Design review of an antibody Fv against a bacterial polymer-forming cytoskeletal protein

The starting design was an antibody Fv that sat across several strands of a bacterial polymer-forming cytoskeletal protein. All structures and binding outcomes here were computed rather than measured.

Target: MNVVGLNSLVIGTIECEKDVFVAGRFEGTIVTKGALHIYPEGEVKGTVKAKDLTVAGRIQGEIEVTNRLKVKNSANLEANISTRFLDWEEGAVLEGEVHTFY

Starting design: VH: QVQLKESGPGLVAPSQSLSITCTVSGFSLTSYSVHWVRQPPGKGLEWLGVINTFGRTSYNSALMSRLSINRDNSKSQVFLKLNSLQTDDTAIYYCARALFYFFYTLAYWGQGTLVTVSA VL: DIQMTQSPASLSASVGETVTITCRASENIRDRLAWYQHKQGKSPQLLVYNADNLEEGVPSRFSGSGSGTQFSLKINSLQPEDFGSYYCQHYRFSRITFGGGTKLEIK

Folding the sequences together gives this model.
Amino acid sequence: MNVVGLNSLVIGTIECEKDVFVAGRFEGTIVTKGALHIYPEGEVKGTVKAKDLTVAGRIQGEIEVTNRLKVKNSANLEANISTRFLDWEEGAVLEGEVHTFY
Amino acid sequence: QVQLKESGPGLVAPSQSLSITCTVSGFSLTSYSVHWVRQPPGKGLEWLGVINTFGRTSYNSALMSRLSINRDNSKSQVFLKLNSLQTDDTAIYYCARALFYFFYTLAYWGQGTLVTVSA
Amino acid sequence: DIQMTQSPASLSASVGETVTITCRASENIRDRLAWYQHKQGKSPQLLVYNADNLEEGVPSRFSGSGSGTQFSLKINSLQPEDFGSYYCQHYRFSRITFGGGTKLEIK
Repeated sequence: MNVVGLNSLVIGTIECEKDVFVAGRFEGTIVTKGALHIYPEGEVKGTVKAKDLTVAGRIQGEIEVTNRLKVKNSANLEANISTRFLDWEEGAVLEGEVHTFY
Repeated sequence: QVQLKESGPGLVAPSQSLSITCTVSGFSLTSYSVHWVRQPPGKGLEWLGVINTFGRTSYNSALMSRLSINRDNSKSQVFLKLNSLQTDDTAIYYCARALFYFFYTLAYWGQGTLVTVSA
Repeated sequence: DIQMTQSPASLSASVGETVTITCRASENIRDRLAWYQHKQGKSPQLLVYNADNLEEGVPSRFSGSGSGTQFSLKINSLQPEDFGSYYCQHYRFSRITFGGGTKLEIK
């Protein structure tokens, strides 16, 4: 269980097998074999690799999702994205490119 | 301390291929994109392409049939290859790292390497 | 691809003058524009990003402005070290382009 808490700034690298939850600010690299969850207050700058990603907050950088990316209506993405499946809620904002693969 | 250094052949004959190596230090190639830019004599800067943090590439559309960019993360090296050289490929070739993770603002540059394409 | 039209192509000015260089994008790039200085024999130097953010270490006499498709770089009170070439560059998407450049010569 890996958490970046509200009102926190973490700079560095998270590499793990389990789910990661971001409610605060993270800068750097997140690599997980599990799911990454970015809460509405969460902000990530950098590189993200996950099996599944659910975003309700902000991401700026590069995103690779090996299975499913879910983008909630509150999300703001400034990113180049690679994902197998994409679930996009109306209202979400994207600046960047999306590449899907099978 | 972020550094980039280009190493190239100097002089190459037309119709041959150009290979330039960019050796980087102070950052990981999995964390920042690396770009190639050239400047022909008396002309402006021309962007050639990028390799992003996942190893995906995008190229200048006018050159993409002749260009490839590859990397070796374990050696901290990025490679530029340009095929079917002509004399107008003579230029100073730079590698550069973006300032931010996504925004391709090129804040860190190598010193450049001159490549002359001449019979 | 997005084309960047930069003007003027060359400019002569005296030390102490104020000059403005402009850049026009062929389509909306929001604020995703950078300015570079390139002196002969040196590597290019980033001056401005996001249209109006001054890079660390760049003198405050430099300023950028604009959004959408029209942008400007202004240099107040020119110094001898300011001569050289200036380039705009967009970075809205993964294939970036430079403007044609402006050569600034000191009279």

Numbering runs sequentially along each chain. Heavy-chain Thr53, Phe54 and Arg56 in CDR-H2 lay against the target around Glu62 and Ser82, while Tyr101, Phe102 and Tyr104 in CDR-H3 covered a patch from target Glu27 to Asn80. Light-chain Arg30, Arg32 and Arg92 paired with target Glu78 or Glu95. Each variant was made from the best design so far, called the parent.

Variant 1 combined heavy-chain Thr53Val with light-chain Ser94Arg. The threonine had rested on target Glu62, and the CDR-L3 serine had hydrogen-bonded to Glu97. The pair greatly improved predicted binding and became the parent. Val53 stayed on Glu62, while Arg94 lay along target Gly61, Ala79 and Asn80 and formed a salt bridge with Glu62. A long, positive side chain plausibly suited this acidic surface, though neither swap was tested alone.

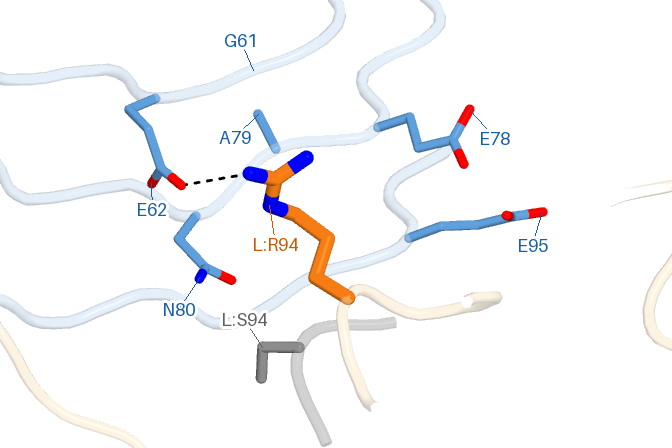
Light-chain Ser94Arg near target Glu62, Ala79 and Asn80, with the old side chain gray, the new one orange and the target blue. In every panel, a dashed line is a polar contact in that particular model; only those that persist from model to model count as bonds in the text.

Variant 2 carried heavy-chain Phe54Asn and Phe102Leu. Phe54 had spread over target Thr47, Lys49, Glu62, Ile63 and Glu64, and Phe102 had touched Lys45 and Gln60 in this parent. Predicted affinity fell sharply. No reliable placement emerged, but losing the broad ring at position 54 was a plausible cause.

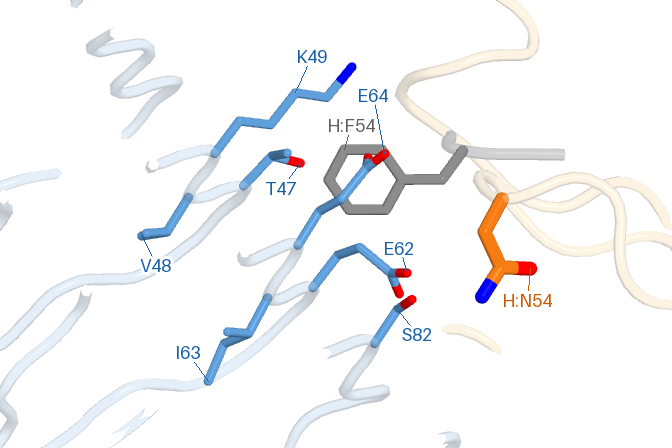
Heavy-chain Phe54Asn near target Thr47, Lys49, Glu62 and Glu64.

Variant 3 tried heavy-chain Phe102Met alone, replacing the ring beside target Lys45 and Gln60. The prediction was essentially no change in binding, and the parent stayed. Methionine found no lasting contact, while heavy-chain Phe100 and Phe103 settled against target glycines. The loop apparently could compensate for losing this ring.

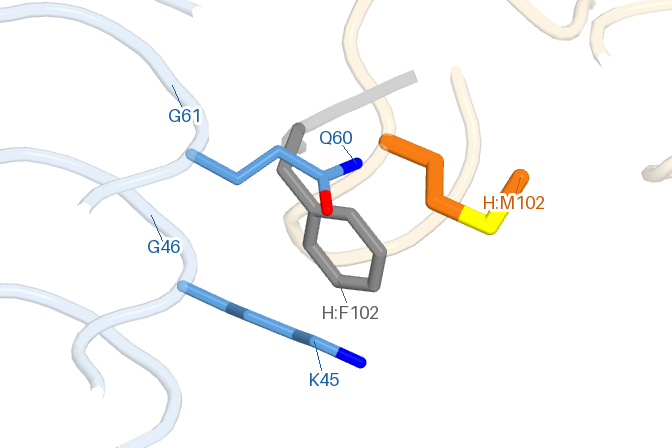
Heavy-chain Phe102Met near target Lys45 and Gln60.

Variant 4 made light-chain Arg30Asn and Arg94His. Arg30 in CDR-L1 had paired with target Glu78 and Glu95, and Arg94 with Glu62. The swaps seemed to hurt predicted binding badly, and the complex could not be modelled with confidence. Both replacements were shorter and largely uncharged, probably a poor match for those glutamates.

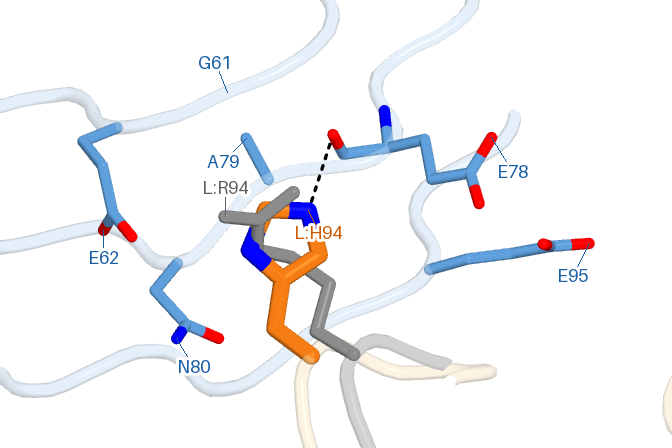
Light-chain Arg94His near target Glu62, Ala79 and Asn80.

Variant 5 was heavy-chain Ala98Gly, at a site near the base of CDR-H3 that had no regular contact with the target. In predicted binding it was an improvement, and it became the parent. Glycine made no steady contact either, so the contacts did not explain the gain. Extra backbone freedom may have helped the loop settle.

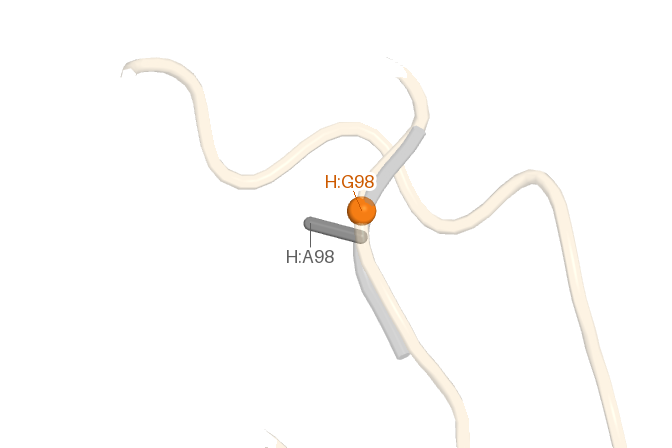
Heavy-chain Ala98Gly, with no target residue close enough to draw.

Variant 6 paired heavy-chain Phe54His with light-chain Arg92His. Phe54 had covered the target patch from Thr47 to Glu64, and Arg92 had formed a salt bridge with Glu95. The computed result was probably much looser binding, with no dependable arrangement of the complex. Histidine may have offered too little nonpolar surface at one site, too little charge at the other, or both.

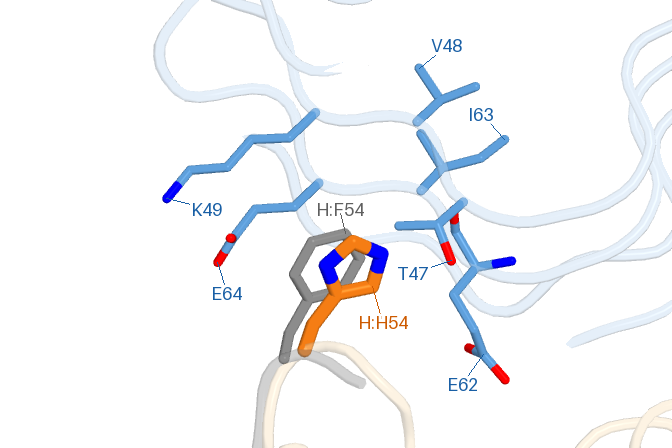
Heavy-chain Phe54His, overlaid on the earlier pose, near target Thr47, Lys49 and Glu62.

Variant 7 was heavy-chain Ser33Asn in CDR-H1, where serine had only grazed target Glu62. The swap had little effect on predicted binding and was not kept. The longer amide hydrogen-bonded to Glu62, and several CDR-H3 contacts shifted. The bond may only have repaid the cost of taking water from the two polar groups.

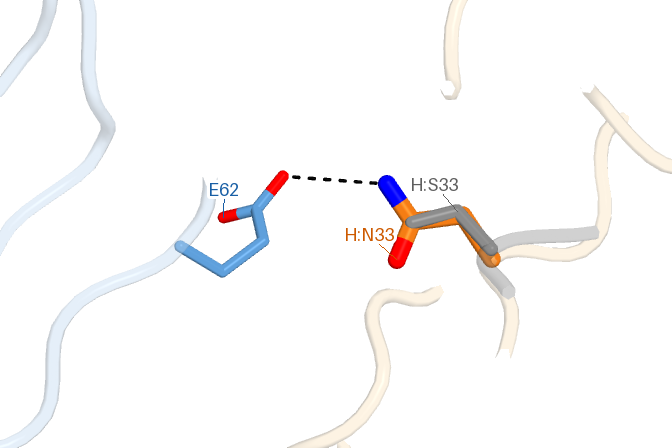
Heavy-chain Ser33Asn beside target Glu62.

Variant 8 combined heavy-chain Ser31Gly and Phe102Thr. Ser31 had had no steady partner, and Phe102 had leaned on target Lys45 and Gln60. Expected affinity dropped far below the parent's. Gly31 stayed clear of the target, Thr102 just brushed Gln60, and neighbouring aromatics rearranged. Since methionine had been tolerated at 102, the likelier problems were a short, branched residue there or a looser CDR-H1.

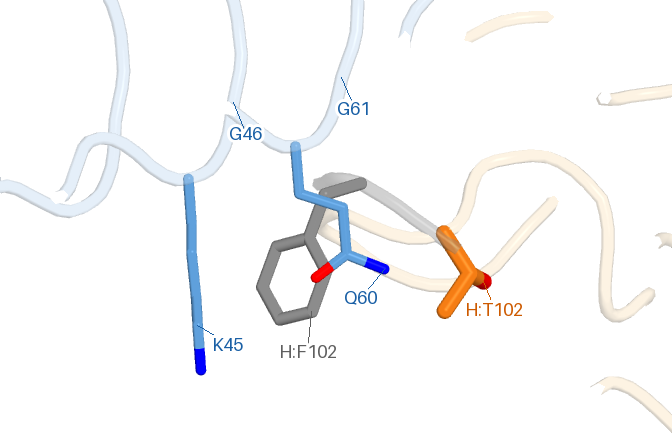
Heavy-chain Phe102Thr near target Lys45 and Gln60.

Variant 9 made heavy-chain Arg56Ile and light-chain Arg94Ser. Arg56 had hydrogen-bonded to target Ser82, and Arg94 had engaged both Glu62 and the Gly61 backbone. The prediction was a much worse binder, with no trustworthy pose. Isoleucine's side chain could not donate a hydrogen bond, and serine probably lacked arginine's reach.

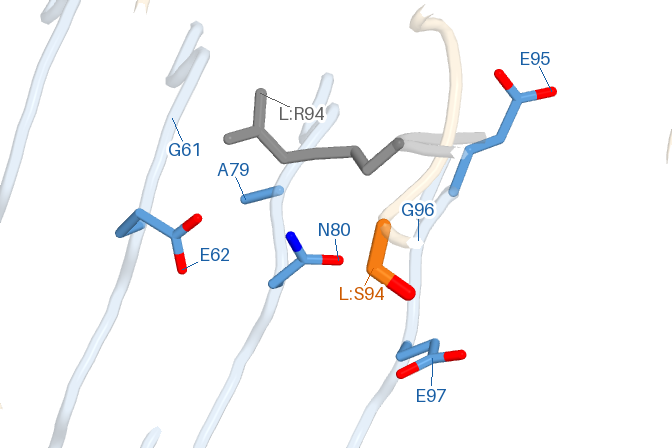
Light-chain Arg94Ser near target Gly61, Glu62 and Asn80.

Variant 10 joined heavy-chain Ser33Asn to Phe100Pro. Ser33 had skimmed target Glu62, and Phe100 in CDR-H3 had held no consistent contact. The pair seemed to help predicted binding and became the parent. Asn33 bonded to Glu62, while Pro100 remained off the target. Heavy-chain Tyr101 gained a backbone hydrogen bond to target Gln60, Phe103 moved onto Gly46 and Glu62, and Phe102 let go. Because Asn33 alone had been neutral, proline probably mattered, by itself or with Asn33, perhaps by setting the loop's shape.

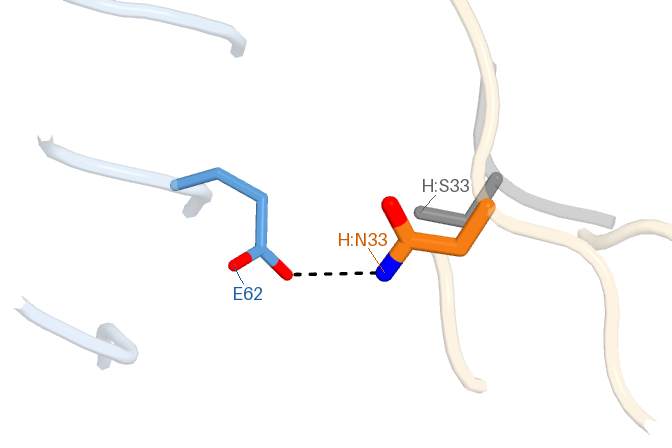
Heavy-chain Ser33Asn next to target Glu62.

Variant 11 carried light-chain Phe93Tyr and Arg94Leu. Phe93 had rested on target Glu95. Arg94 had paired with Glu62, bonded to the Gly61 and Glu78 backbones, and lain along Ala79 and Asn80. In predicted binding this was neither a gain nor a loss, so the parent stood. Tyr93 stayed on Glu95, and Leu94 covered Glu78, Ala79 and Asn80 without the polar bonds. Filling that space may have mattered as much as charge, unless Tyr93 masked a loss.

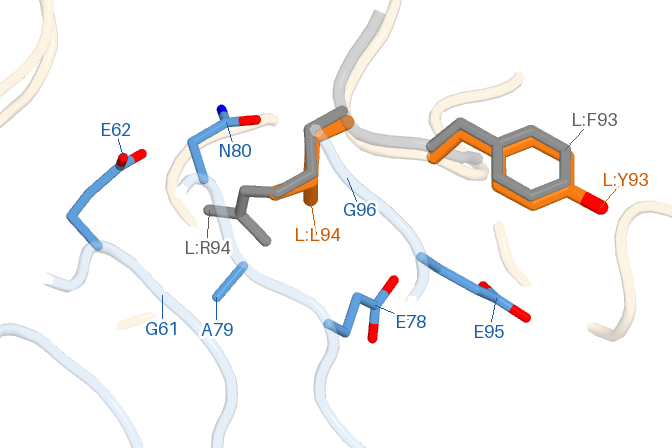
Light-chain Arg94Leu and Phe93Tyr near target Glu78, Ala79, Asn80 and Glu95.

Variant 12 was heavy-chain Tyr104Lys, replacing a residue that had hydrogen-bonded to target Asn80. The model suggested far looser binding. Lysine found no stable partner, and heavy-chain Tyr101 lost its backbone bond to target Gln60. The rigid ring probably both aimed its hydroxyl and braced CDR-H3, which a flexible positive side chain could not do despite the acidic surroundings.

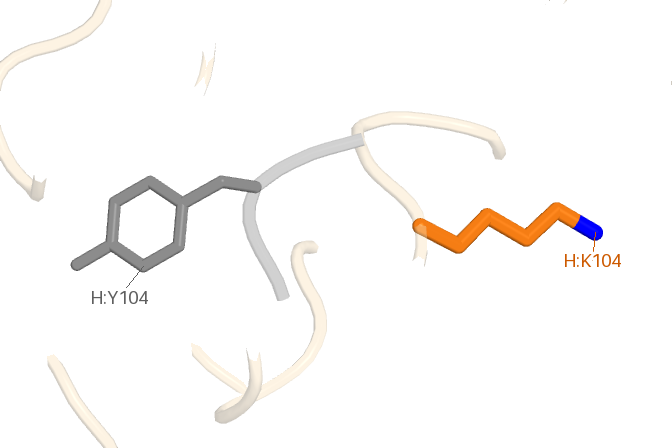
Heavy-chain Tyr104Lys, with the old binder overlaid on the new pose and no target residue close enough to draw.

Variant 13 combined heavy-chain Arg56Gly and light-chain Arg94Ser. The first arginine had held target Ser82, and the second had reached among Glu62, Glu78 and Asn80. The swaps greatly weakened predicted binding. Gly56 lost hold of the target, and Ser94 made only glancing contacts around Ala79 and Asn80. Both seemed too small, though their shares of the loss could not be separated.

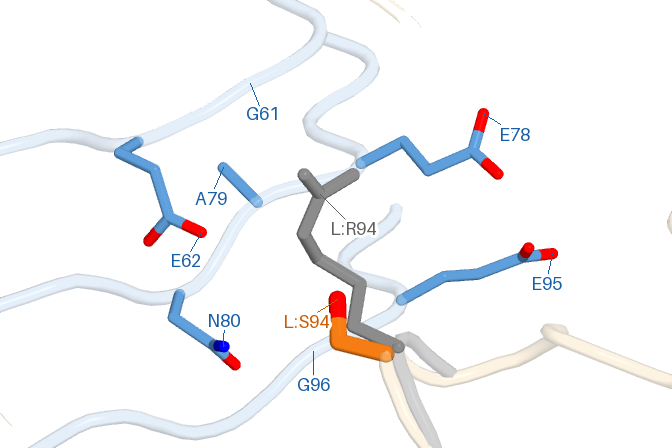
Light-chain Arg94Ser near target Glu62, Ala79, Asn80 and Gly96.

Variant 14 made heavy-chain Asn33Met and Phe103Tyr. Asn33 had bonded to target Glu62, and Phe103 had lain against Gly46 and Glu62. Computed affinity fell steeply. Met33 touched Glu62 without a hydrogen bond, Tyr103 traded Gly46 for a bond to Thr47, and heavy-chain Val53 came off Glu62. The added bulk may have crowded the glutamate while depriving it of a polar partner.

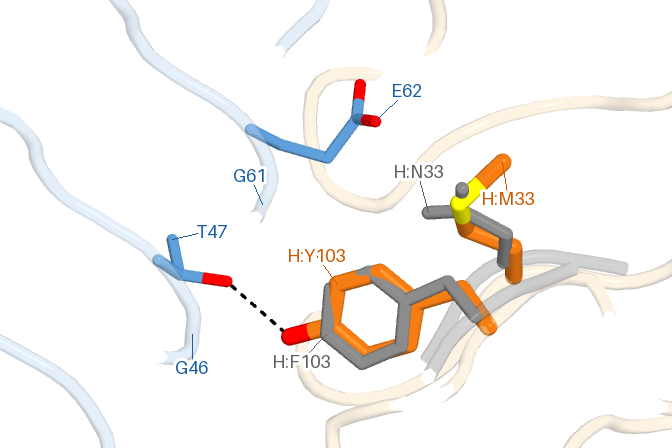
Heavy-chain Phe103Tyr and Asn33Met near target Gly46, Thr47 and Glu62.

Variant 15 carried heavy-chain Asn33Asp and Tyr101Asn. Asn33 had donated a hydrogen bond to target Glu62, and Tyr101 had covered Glu27, Gly28 and Lys45 while its backbone bonded to Gln60. The result was a far poorer predicted binder whose position was uncertain. Aspartate would likely repel Glu62, and asparagine offered little of tyrosine's flat surface.

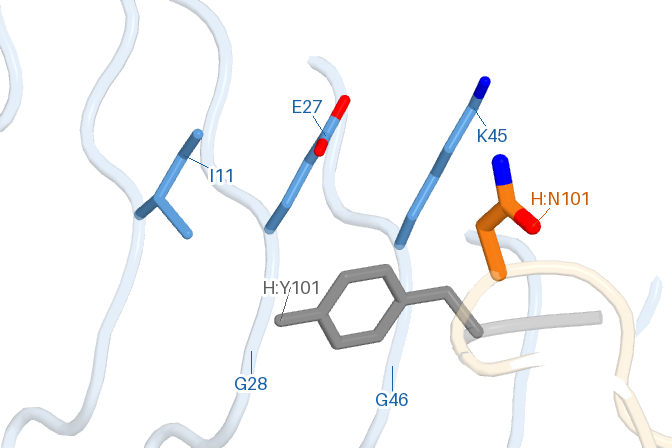
Heavy-chain Tyr101Asn, overlaid on the earlier pose, near target Glu27, Gly28 and Lys45.

Variant 16 restored two starting residues through heavy-chain Val53Thr and light-chain Arg94Ser. Val53 had sat on target Thr47 and Glu62, and Arg94 had spanned Glu62 to Asn80. This appeared to hurt predicted binding severely. Thr53 hydrogen-bonded to Thr47, but Ser94 scarcely met the target, and light-chain Arg30 lost its salt bridge to Glu78. Every variant returning to Ser94 had fared poorly, which implicated its small size without isolating it.

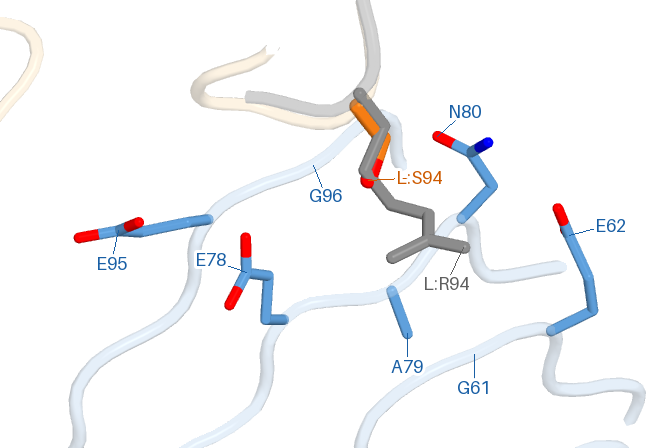
Light-chain Arg94Ser near target Glu62, Glu78, Ala79 and Asn80.

Variant 17 paired heavy-chain Asn33Leu with Tyr101Pro. Asn33 had bonded to target Glu62, and Tyr101 had contacted Glu27, Gly28, Lys45 and Gln60. In predicted binding it was a large step backward. Leu33 merely pressed on Glu62, and Pro101 kept only Lys45. Leucine's lack of a polar group and proline's lack of an aromatic ring or backbone NH could each have contributed.

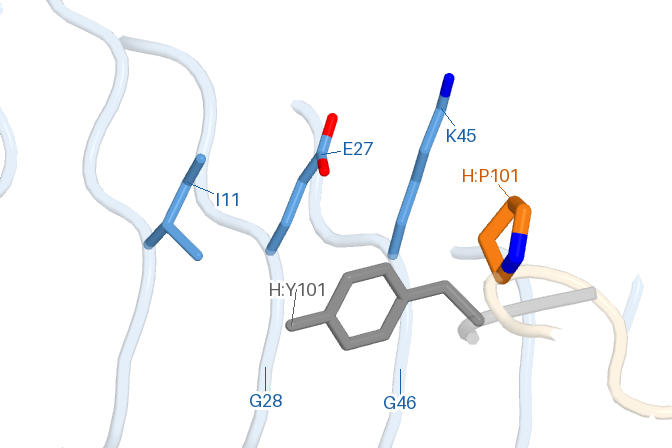
Heavy-chain Tyr101Pro near target Glu27, Gly28 and Lys45.

Variant 18 combined heavy-chain Tyr101His and light-chain Arg92Tyr. Tyr101 had lain over target Glu27, Gly28 and Lys45, and Arg92 had paired with Glu95. The swaps probably left binding much looser, according to the prediction, and no convincing complex formed. The smaller ring at 101, the lost charge at 92, or both may have been responsible.

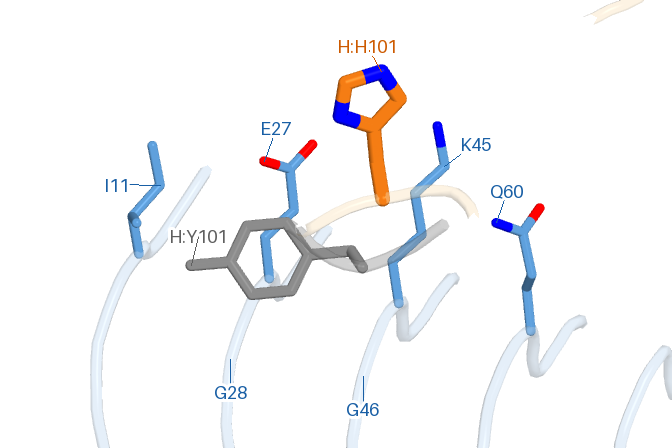
Heavy-chain Tyr101His, overlaid on the earlier pose, near target Glu27, Gly28 and Lys45.

The best design was variant 10, carrying heavy-chain Ser33Asn, Thr53Val, Ala98Gly and Phe100Pro with light-chain Ser94Arg. It was predicted to bind far better than the start, with a confidently modelled interface.

Final design: VH: QVQLKESGPGLVAPSQSLSITCTVSGFSLTSYNVHWVRQPPGKGLEWLGVINVFGRTSYNSALMSRLSINRDNSKSQVFLKLNSLQTDDTAIYYCARGLPYFFYTLAYWGQGTLVTVSA VL: DIQMTQSPASLSASVGETVTITCRASENIRDRLAWYQHKQGKSPQLLVYNADNLEEGVPSRFSGSGSGTQFSLKINSLQPEDFGSYYCQHYRFRRITFGGGTKLEIK

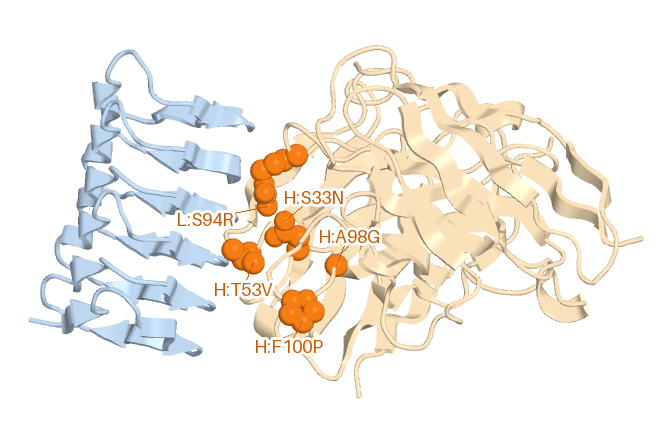
The final complex, with the target pale blue, the binder pale orange and the changed side chains as orange spheres.

The predictions favored a binder that surrounded target Glu62 with hydrogen-bond donors, here heavy-chain Asn33 and Asn52 and light-chain Arg94, and met Glu78 and Glu95 with light-chain arginines at 30, 32 and 92. Light-chain position 94 appeared to need enough bulk to cover target Ala79 and Asn80, with leucine a possible alternative to arginine. On the heavy chain, the predictions favored broad rings at 54, 101 and 103, Val53 against target Thr47, Arg56 reaching Ser82, and Tyr104 bonding to Asn80. Glycine at 98 and probably proline at 100 helped without steady contact, while 102 tolerated methionine.

The clearest swap to avoid was heavy-chain Tyr104Lys. The other warnings came from paired swaps and were less certain: shrinking heavy-chain Phe54 or Tyr101, placing an acidic or bulky nonpolar residue at heavy-chain 33, putting serine at light-chain 94, and removing the arginines that faced target Ser82, Glu78 and Glu95.